# A minibinder against an SMP-30/Gluconolactonase/LRE-like protein

The starting design was a 91-residue minibinder that lay with one strand paired along a strand of its target, an SMP-30/Gluconolactonase/LRE-like region domain-containing protein from unclassified Bacteroidota.

Target sequence, possibly a single domain: MFADDEDDVWVVCTGVTMRDGDGNVTGRTNGAIRVLDGATGEITKRMDANSQLGGSQGAFYSAQAEEAYIIKSERQLIRLDTEDNTRTTTLGPLDGDPIGAVGYDARSRQLYVGHVPGFSSRGDVTIHERNGEQTGSFTAGVAPTYITFRAEE

Starting binder: GYTLKLTVKKVTEDGAKFFEVTGKLKDNDDPDAEEKEFINLLNEKDFKTGETVTEESFFDIDGKFFSIDITFVLNADGKLEIESYELTRQN

The predicted pose of the binder on its target:
Amino acid sequence: MFADDEDDVWVVCTGVTMRDGDGNVTGRTNGAIRVLDGATGEITKRMDANSQLGGSQGAFYSAQAEEAYIIKSERQLIRLDTEDNTRTTTLGPLDGDPIGAVGYDARSRQLYVGHVPGFSSRGDVTIHERNGEQTGSFTAGVAPTYITFRAEE
Amino acid sequence: GYTLKLTVKKVTEDGAKFFEVTGKLKDNDDPDAEEKEFINLLNEKDFKTGETVTEESFFDIDGKFFSIDITFVLNADGKLEIESYELTRQN
């Protein structure tokens, strides 16, 4: 979840994955976006997706770029212009394990994408240009599920 | 209801070729409504020739959120064709 430059709060809901006693997936519900008025906390906009959203981190907001990155399904990112909600960019599907985290460093103009394999494996972070082209990677700890930058201010 | 017109063109953004999918939406129940536009950019490299792909996009027009599923096929000439779509209005 994040607050935009008009102090509205964006909540990205992932949906629910249902499992049986052996851990097998038996069903999924779709994701959603809710926008709340920052002053009142009332939901002012509701959108139900036709897919799951968010992964573990949900979304990353860059105030400097006025953009949000929303994880879609397992391997795509949606870049949303928060000033013009009518313009989006779809990036991916990206190679590798399912996306659990995303960050955008507006100063270097590079995306950092955390990939979550299984719970017993180390995950990678891939580095991408704004157009989605991978330019690097490094191994992170188990399950990279959150990315942030101290210099985002 | 709504009338939706979809077009696709190639553009260069951030050093790569994208398909710029433009939707123009008219509210048929409001005779004074202006046609509104939304845009979704899709990186050309994410498509394979002959493959059918359905992409979901979200947009906000005048405080109304929409979800649209658009089904594409990339033909052998490098042109992205729209096979179908499903538009869902959210409040």
């Amino acid at each position: 979840m994040f607050a935009d430059d008009e102090d509205d709060v964006w909540v990205v809901c992932t949906g629910v994955t249902m499992r049986d006693g052996d851990g097998n997936v038996t069903g999924r519900t779709n994701g959603a976006i809710r926008v709340l008025d920052g002053a009142t906390g009332e939901i002012t906009k509701r959108m139900d997706a036709n897919s799951q959203l968010g992964g573990s981190q949900g979304a990353f907001y860059s105030a400097q770029a006025e953009e949000a990155y929303i994880i879609k399904s397992e391997r795509q990112l949606i870049r949303l212009d928060t000033e013009d909600n009518t313009r989006t960019t779809t990036l991916g599907p990206l190679d590798g394990d399912p996306i659990g985290a995303v960050g955008y460093d507006a100063r270097s103009r590079q995306l950092y994408v955390g990939h979550v394999p299984g719970f017993s494996s180390r995950g990678d972070v891939t580095i991408h240009e704004r157009n989605g082209e991978q330019t690097g990677s490094f191994t992170a700890g188990v399950a990279p599920t959150y990315i942030t930058f101290r210099a985002e201010e | 209801g709504y009338t939706l017109k979809l077009t696709v063109k190639k553009v260069t953004e951030d050093g790569a070729k994208f398909f710029e999918v433009t939707g123009k939406l008219k509210d048929n129940d409001d005779p004074d409504a202006e046609e509104k536009e939304f845009i979704n950019l899709l990186n050309e490299k994410d498509f394979k020739t002959g493959e059918t792909v359905t992409e979901e996009s979200f947009f906000d027009i005048d405080g109304k959120f929409f979800s649209i599923d658009i089904t594409f096929v990339l033909n052998a000439d490098g042109k992205l064709e729209i096979e179908s779509y499903e538009l869902t209005r959210q409040n």

All structures and outcomes here were computed, not measured, so the predicted effects on binding may be mistaken.

Binder Ile39 and Leu41, on the third strand, formed backbone hydrogen bonds along target Thr86, Thr88 and Thr90. Binder Asp14 made salt bridges with target Arg79, Arg109 and Arg130, while the binder's fourth and fifth strands and its tail lay against the target stretch from Lys45 to Leu53.

## 1. E56S

E56S, on the binder's fourth strand, ranked worse than the starting design. Glu56 had rested on target Ala49 and Asn50 and hydrogen-bonded to Ser51 and the Asn50 backbone. Serine only grazed Asn50, probably being too short to serve this polar loop.

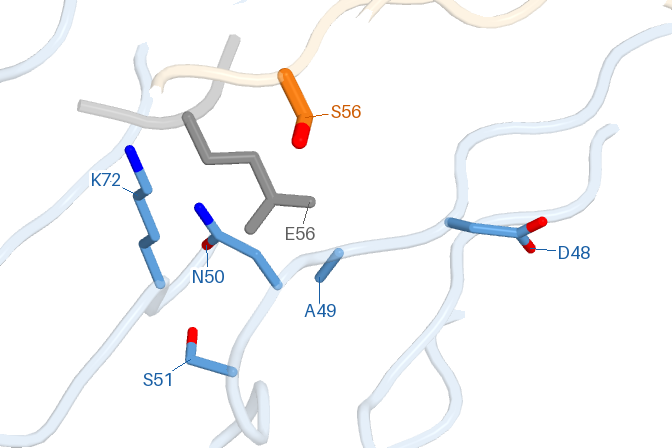
E56S near target Asn50 and Ser51, with the old side chain gray, the new one orange and target residues blue. Throughout, dashed lines are the polar contacts of just the one model drawn; the text counts only contacts that most of the models share.

## 2. Q90E

In the binder's tail, Q90E was predicted to be harmful. Gln90 had lain against target Asp48 and bonded to its backbone, whereas glutamate only brushed target Gly27 and Arg28. Exchanging an amide for a carboxylate beside an aspartate plausibly introduced repulsion.

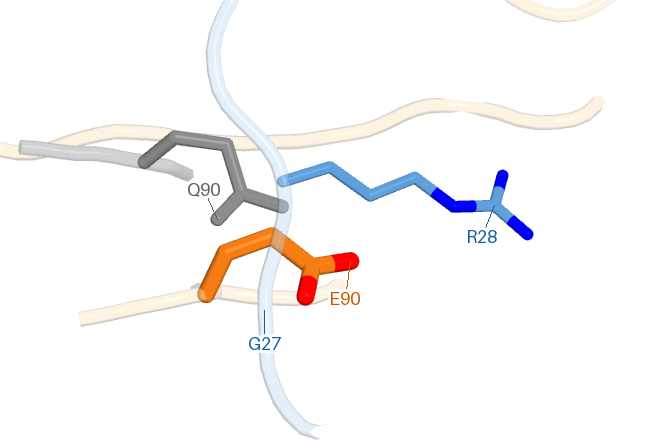
Q90E with target Gly27 and Arg28, the old binder superposed on the new pose.

## 3. N43Y

N43Y, on the third strand, ranked worse. Tyrosine traded the asparagine's hydrogen bond to the backbone of target Asn131 for one to Glu133, and binder Glu20 and Leu42 lost their contacts with target Arg87 and Thr90. The ring may have been too bulky beside the paired strands.

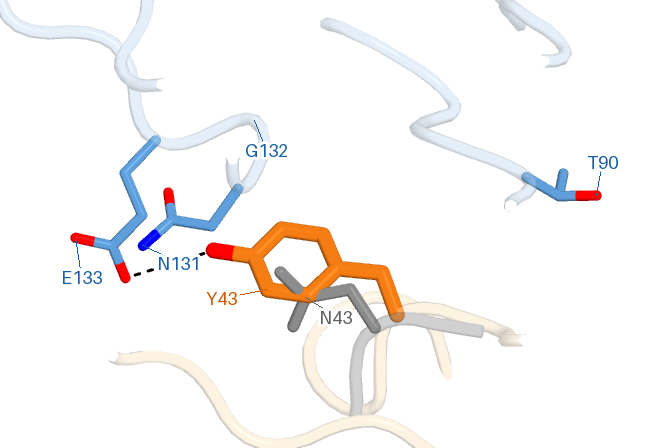
N43Y with target Thr90, Asn131 and Glu133.

## 4. D46L

D46L, in the loop after the third strand, ranked better and became the best design so far. Asp46 had touched target Gly92 and Pro93 and bonded to the Gly92 backbone. Leucine gave up that bond but covered Gln76 and Thr90 as well, suggesting that this patch favored nonpolar packing. Binder Asn43 also gained a backbone bond to target Thr90, extending the strand pairing, although binder Glu20, Asn40 and Leu42 lost contacts.

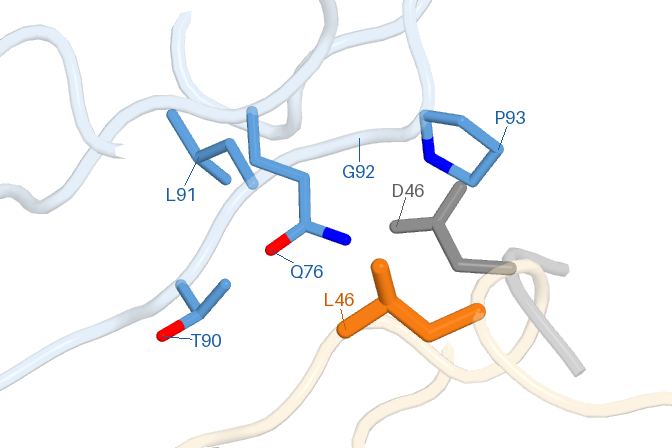
D46L with target Gln76, Thr90, Gly92 and Pro93.

## 5. T52V

Added to the D46L design, T52V on the fourth strand ranked far worse, and the complex could no longer be modelled with confidence. Binder Thr52 had made no lasting contact with the target, so the interface did not explain this result.

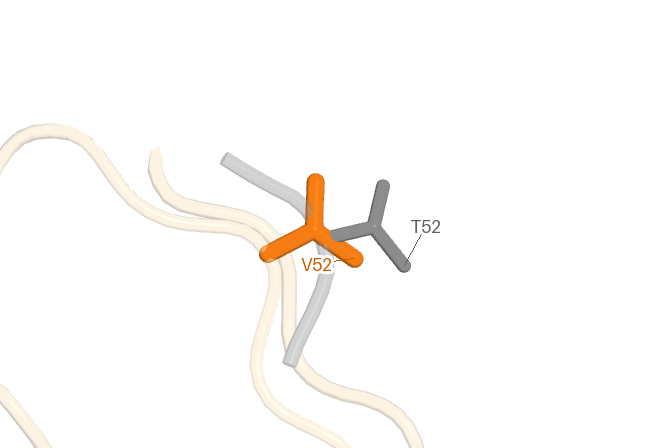
T52V superposed on the earlier pose, with no target residue near enough to draw.

## 6. L46F

L46F was predicted to be harmful. Phenylalanine kept target Gly92 but exchanged Gln76, Thr90 and Pro93 for Leu94 and Gly132, and the backbone bond from binder Asn43 to target Thr90 disappeared. The patch seemed to suit leucine's size and shape better than an aromatic ring.

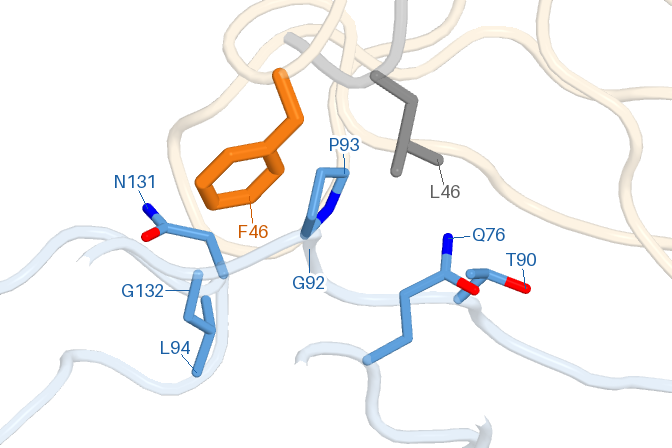
L46F with target Thr90, Gly92, Pro93, Leu94 and Gly132.

## 7. K45N

The neighboring loop mutation K45N was predicted to be harmless, and the best design so far stood. Lysine and asparagine both only skimmed target Gly92 and Pro93, so in this pose there appeared to be little to lose.

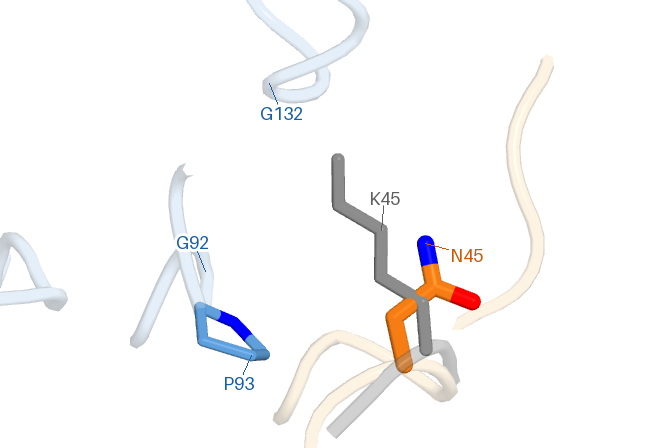
K45N near target Gly92 and Pro93.

## 8. E56D

E56D ranked about level with the D46L design and was not kept. Aspartate lost the glutamate's contacts with target Ala49 and Ser51, but retained the bond to the Asn50 backbone and formed a salt bridge with Lys72. Unlike serine, a shorter acid could apparently still engage the loop.

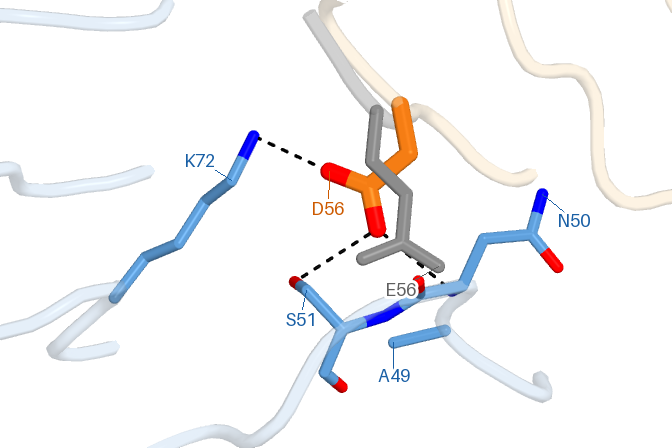
E56D with target Asn50, Ser51 and Lys72.

## 9. N43T

N43T made little difference to the ranking and was set aside. Threonine preserved the backbone pairing with target Thr90, adding contact with Leu91 and a hydrogen bond to the Gly92 backbone. A compact polar residue seemed acceptable here, though the additions brought no clear benefit.

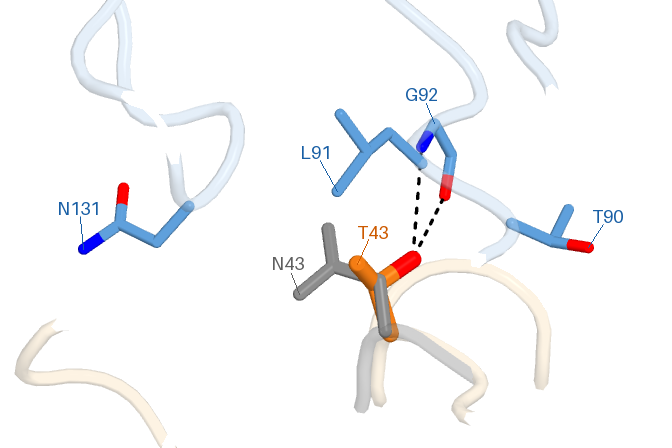
N43T with target Thr90, Leu91 and Gly92.

## 10. L41H

On the third strand, L41H was predicted to be harmless but was not carried forward. Like leucine, histidine paired with target Thr88 and Thr90 and rested on Thr89. The hydrogen bonds came from the main chain, which probably explained the tolerance.

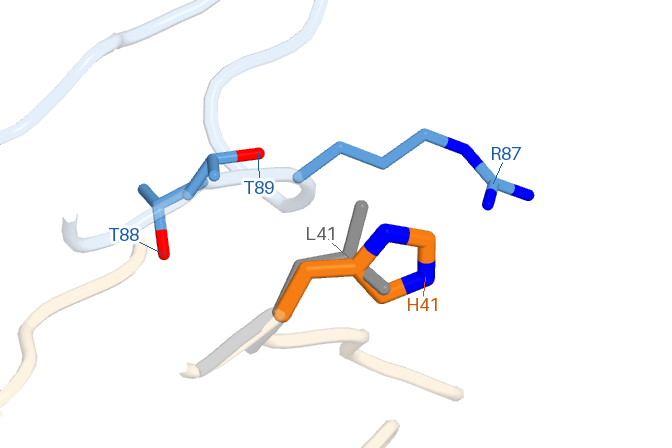
L41H with target Arg87, Thr88 and Thr89.

## 11. F65N

F65N, on the fifth strand, was predicted to be helpful and joined D46L in the best design so far. Phe65 had lain over target Thr44, Lys45 and Arg46. Asparagine instead sat along Arg46, Met47 and Asp48, hydrogen-bonding to both the backbone and side chain of Asp48. An amide likely matched this polar strand better than a ring that could only pack. Nearby, binder Phe59 reached target Thr86, and binder Asp60 gained bonds to target Arg46 and Asn85.

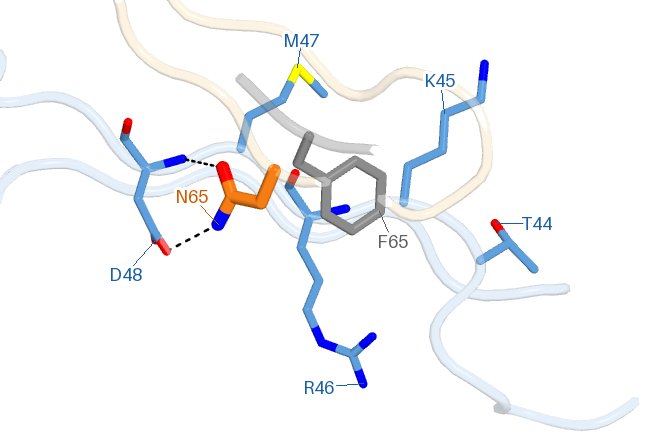
F65N along target Thr44 to Asp48.

## 12. D14S

Against the D46L/F65N design, the loop mutation D14S ranked far worse and left no reliable model of the complex. Asp14 had bridged to target Arg79, Arg109 and Arg130 and bonded through its backbone to Asn131. Neutral serine cannot form salt bridges, so the mutation probably removed an electrostatic anchor.

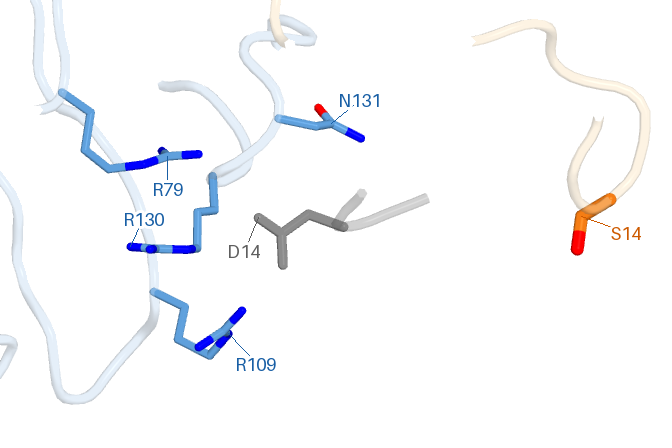
D14S superposed on the earlier pose, with target Arg79, Arg109, Arg130 and Asn131.

## 13. E56L

E56L ranked worse. Leucine retained contact with target Ala49 and a backbone bond to Lys72, but lost the hydrogen bonds to Asn50 and Ser51. Farther away, binder Asp14 lost its salt bridge to target Arg79. Taken with the serine and aspartate candidates, this suggested that position 56 needed a carboxylate able to reach Asn50.

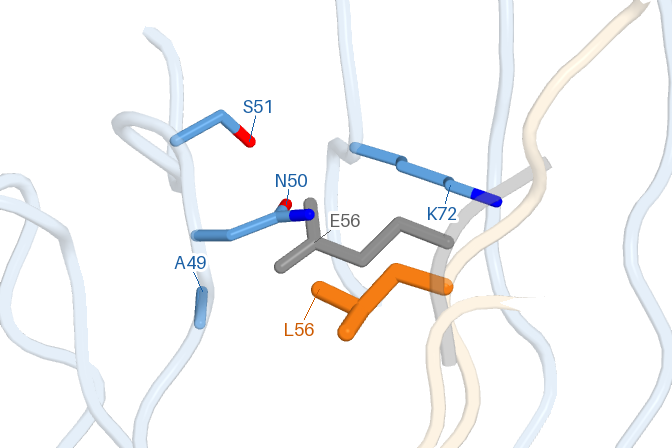
E56L with target Ala49, Asn50, Ser51 and Lys72.

## 14. F58E

F58E, on the fourth strand, was predicted to be harmful. Phe58 had occupied a largely hydrophobic site formed by target Ile33, Met47, Asp48, Ala49, Leu53 and Ile78. Glutamate made only glancing contact with Asp48, and binder Glu56 lost its bond to target Asn50. Burying a charge there was presumably too costly.

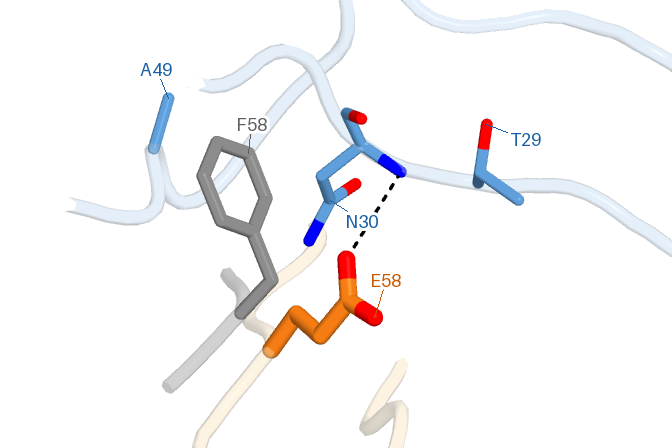
F58E with target Thr29, Asn30 and Ala49, the old binder superposed on the new pose.

## 15. F38I

With F38I, on the third strand, the ranking was essentially unchanged, and phenylalanine was retained. Both side chains leaned on target Thr86, a modest contact that did not appear to require a ring.

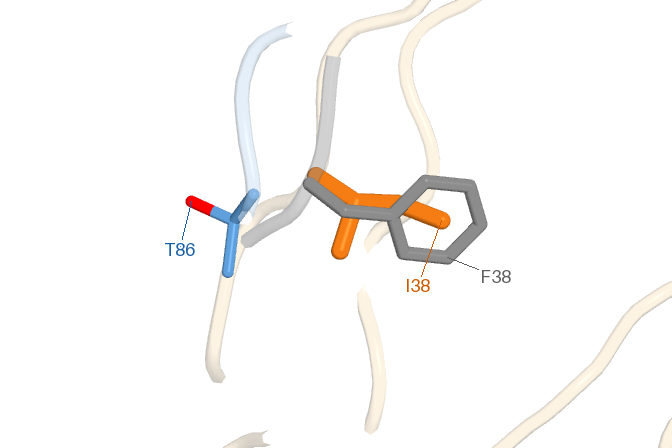
F38I beside target Thr86.

## 16. F58I

F58I ranked worse. Isoleucine still touched target Met47 and Ala49 but no longer reached Ile33, Asp48, Leu53 or Ile78. Hydrophobicity alone thus seemed insufficient, and the site probably needed the reach of the phenyl ring.

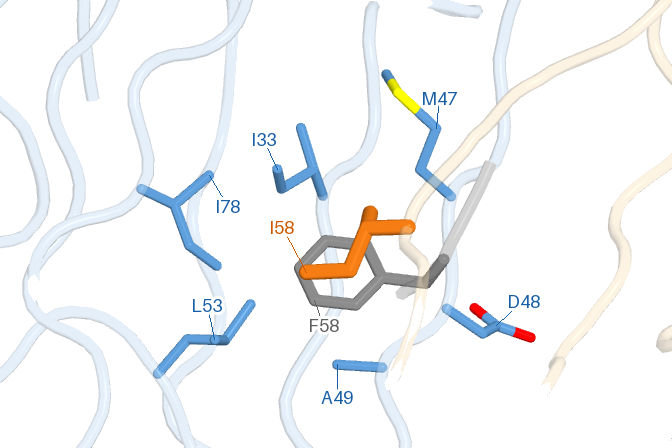
F58I with target Ile33, Met47, Ala49, Leu53 and Ile78.

## 17. K45H

K45H was predicted to be harmful. In the D46L/F65N design, binder Lys45 formed a salt bridge with target Glu133, whereas the shorter, mostly neutral histidine only skimmed Gly92 and Pro93. That bridge had been absent when K45N was tolerated, so the value of lysine may have depended on the pose.

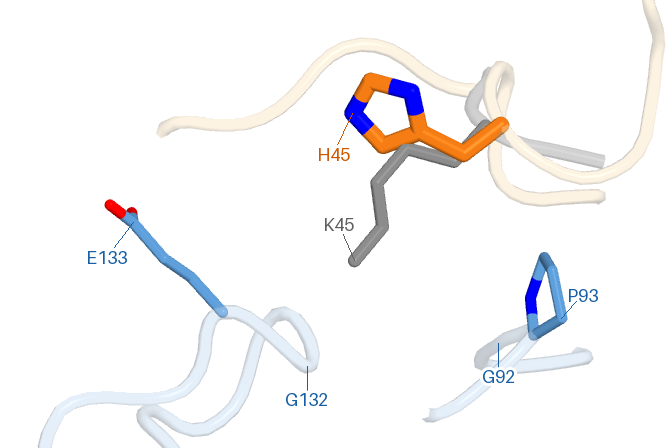
K45H with target Gly92, Pro93 and Glu133.

## The resulting design

The best design overall was D46L/F65N. It ranked far better than the starting design, and its interface was predicted with confidence.

Final binder: GYTLKLTVKKVTEDGAKFFEVTGKLKDNDDPDAEEKEFINLLNEKLFKTGETVTEESFFDIDGKNFSIDITFVLNADGKLEIESYELTRQN

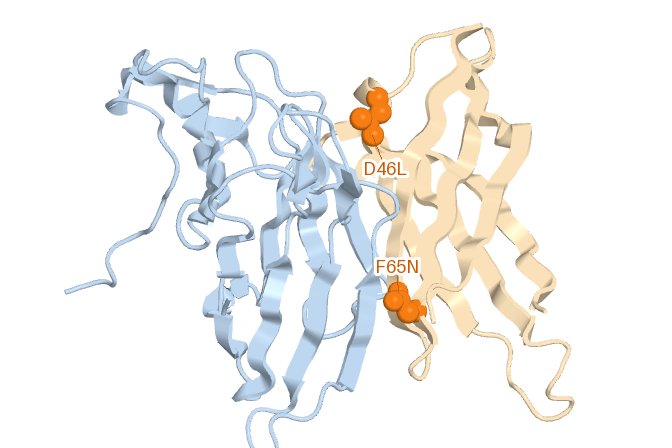
The final complex, with the target pale blue, the binder pale orange and the mutated side chains as orange spheres.

## What the predictions favored

The modelled interface rested on backbone pairing of binder positions 39, 41 and 43 with target Thr86, Thr88 and Thr90. Along this strand, isoleucine at 38, histidine at 41 and threonine at 43 were tolerated, but tyrosine at 43 was not.

Around that pairing, the predictions favored aspartate at binder position 14 for the target's arginine cluster, phenylalanine at 58 for the hydrophobic site around target Met47 and Ile78, and leucine at 46 over target Thr90 and Pro93. The polar surfaces suited an acid at binder position 56 near target Asn50, amides at 65 and 90 near target Asp48, and lysine at 45 once it could reach target Glu133.

The predictions argued against removing the charge at binder position 14 or 56, placing an acid at 58 or 90, shrinking the ring at 58, or putting phenylalanine at 46. They also favored keeping binder Thr52, whose replacement by valine was strongly harmful in the models even though it had no steady contact with the target.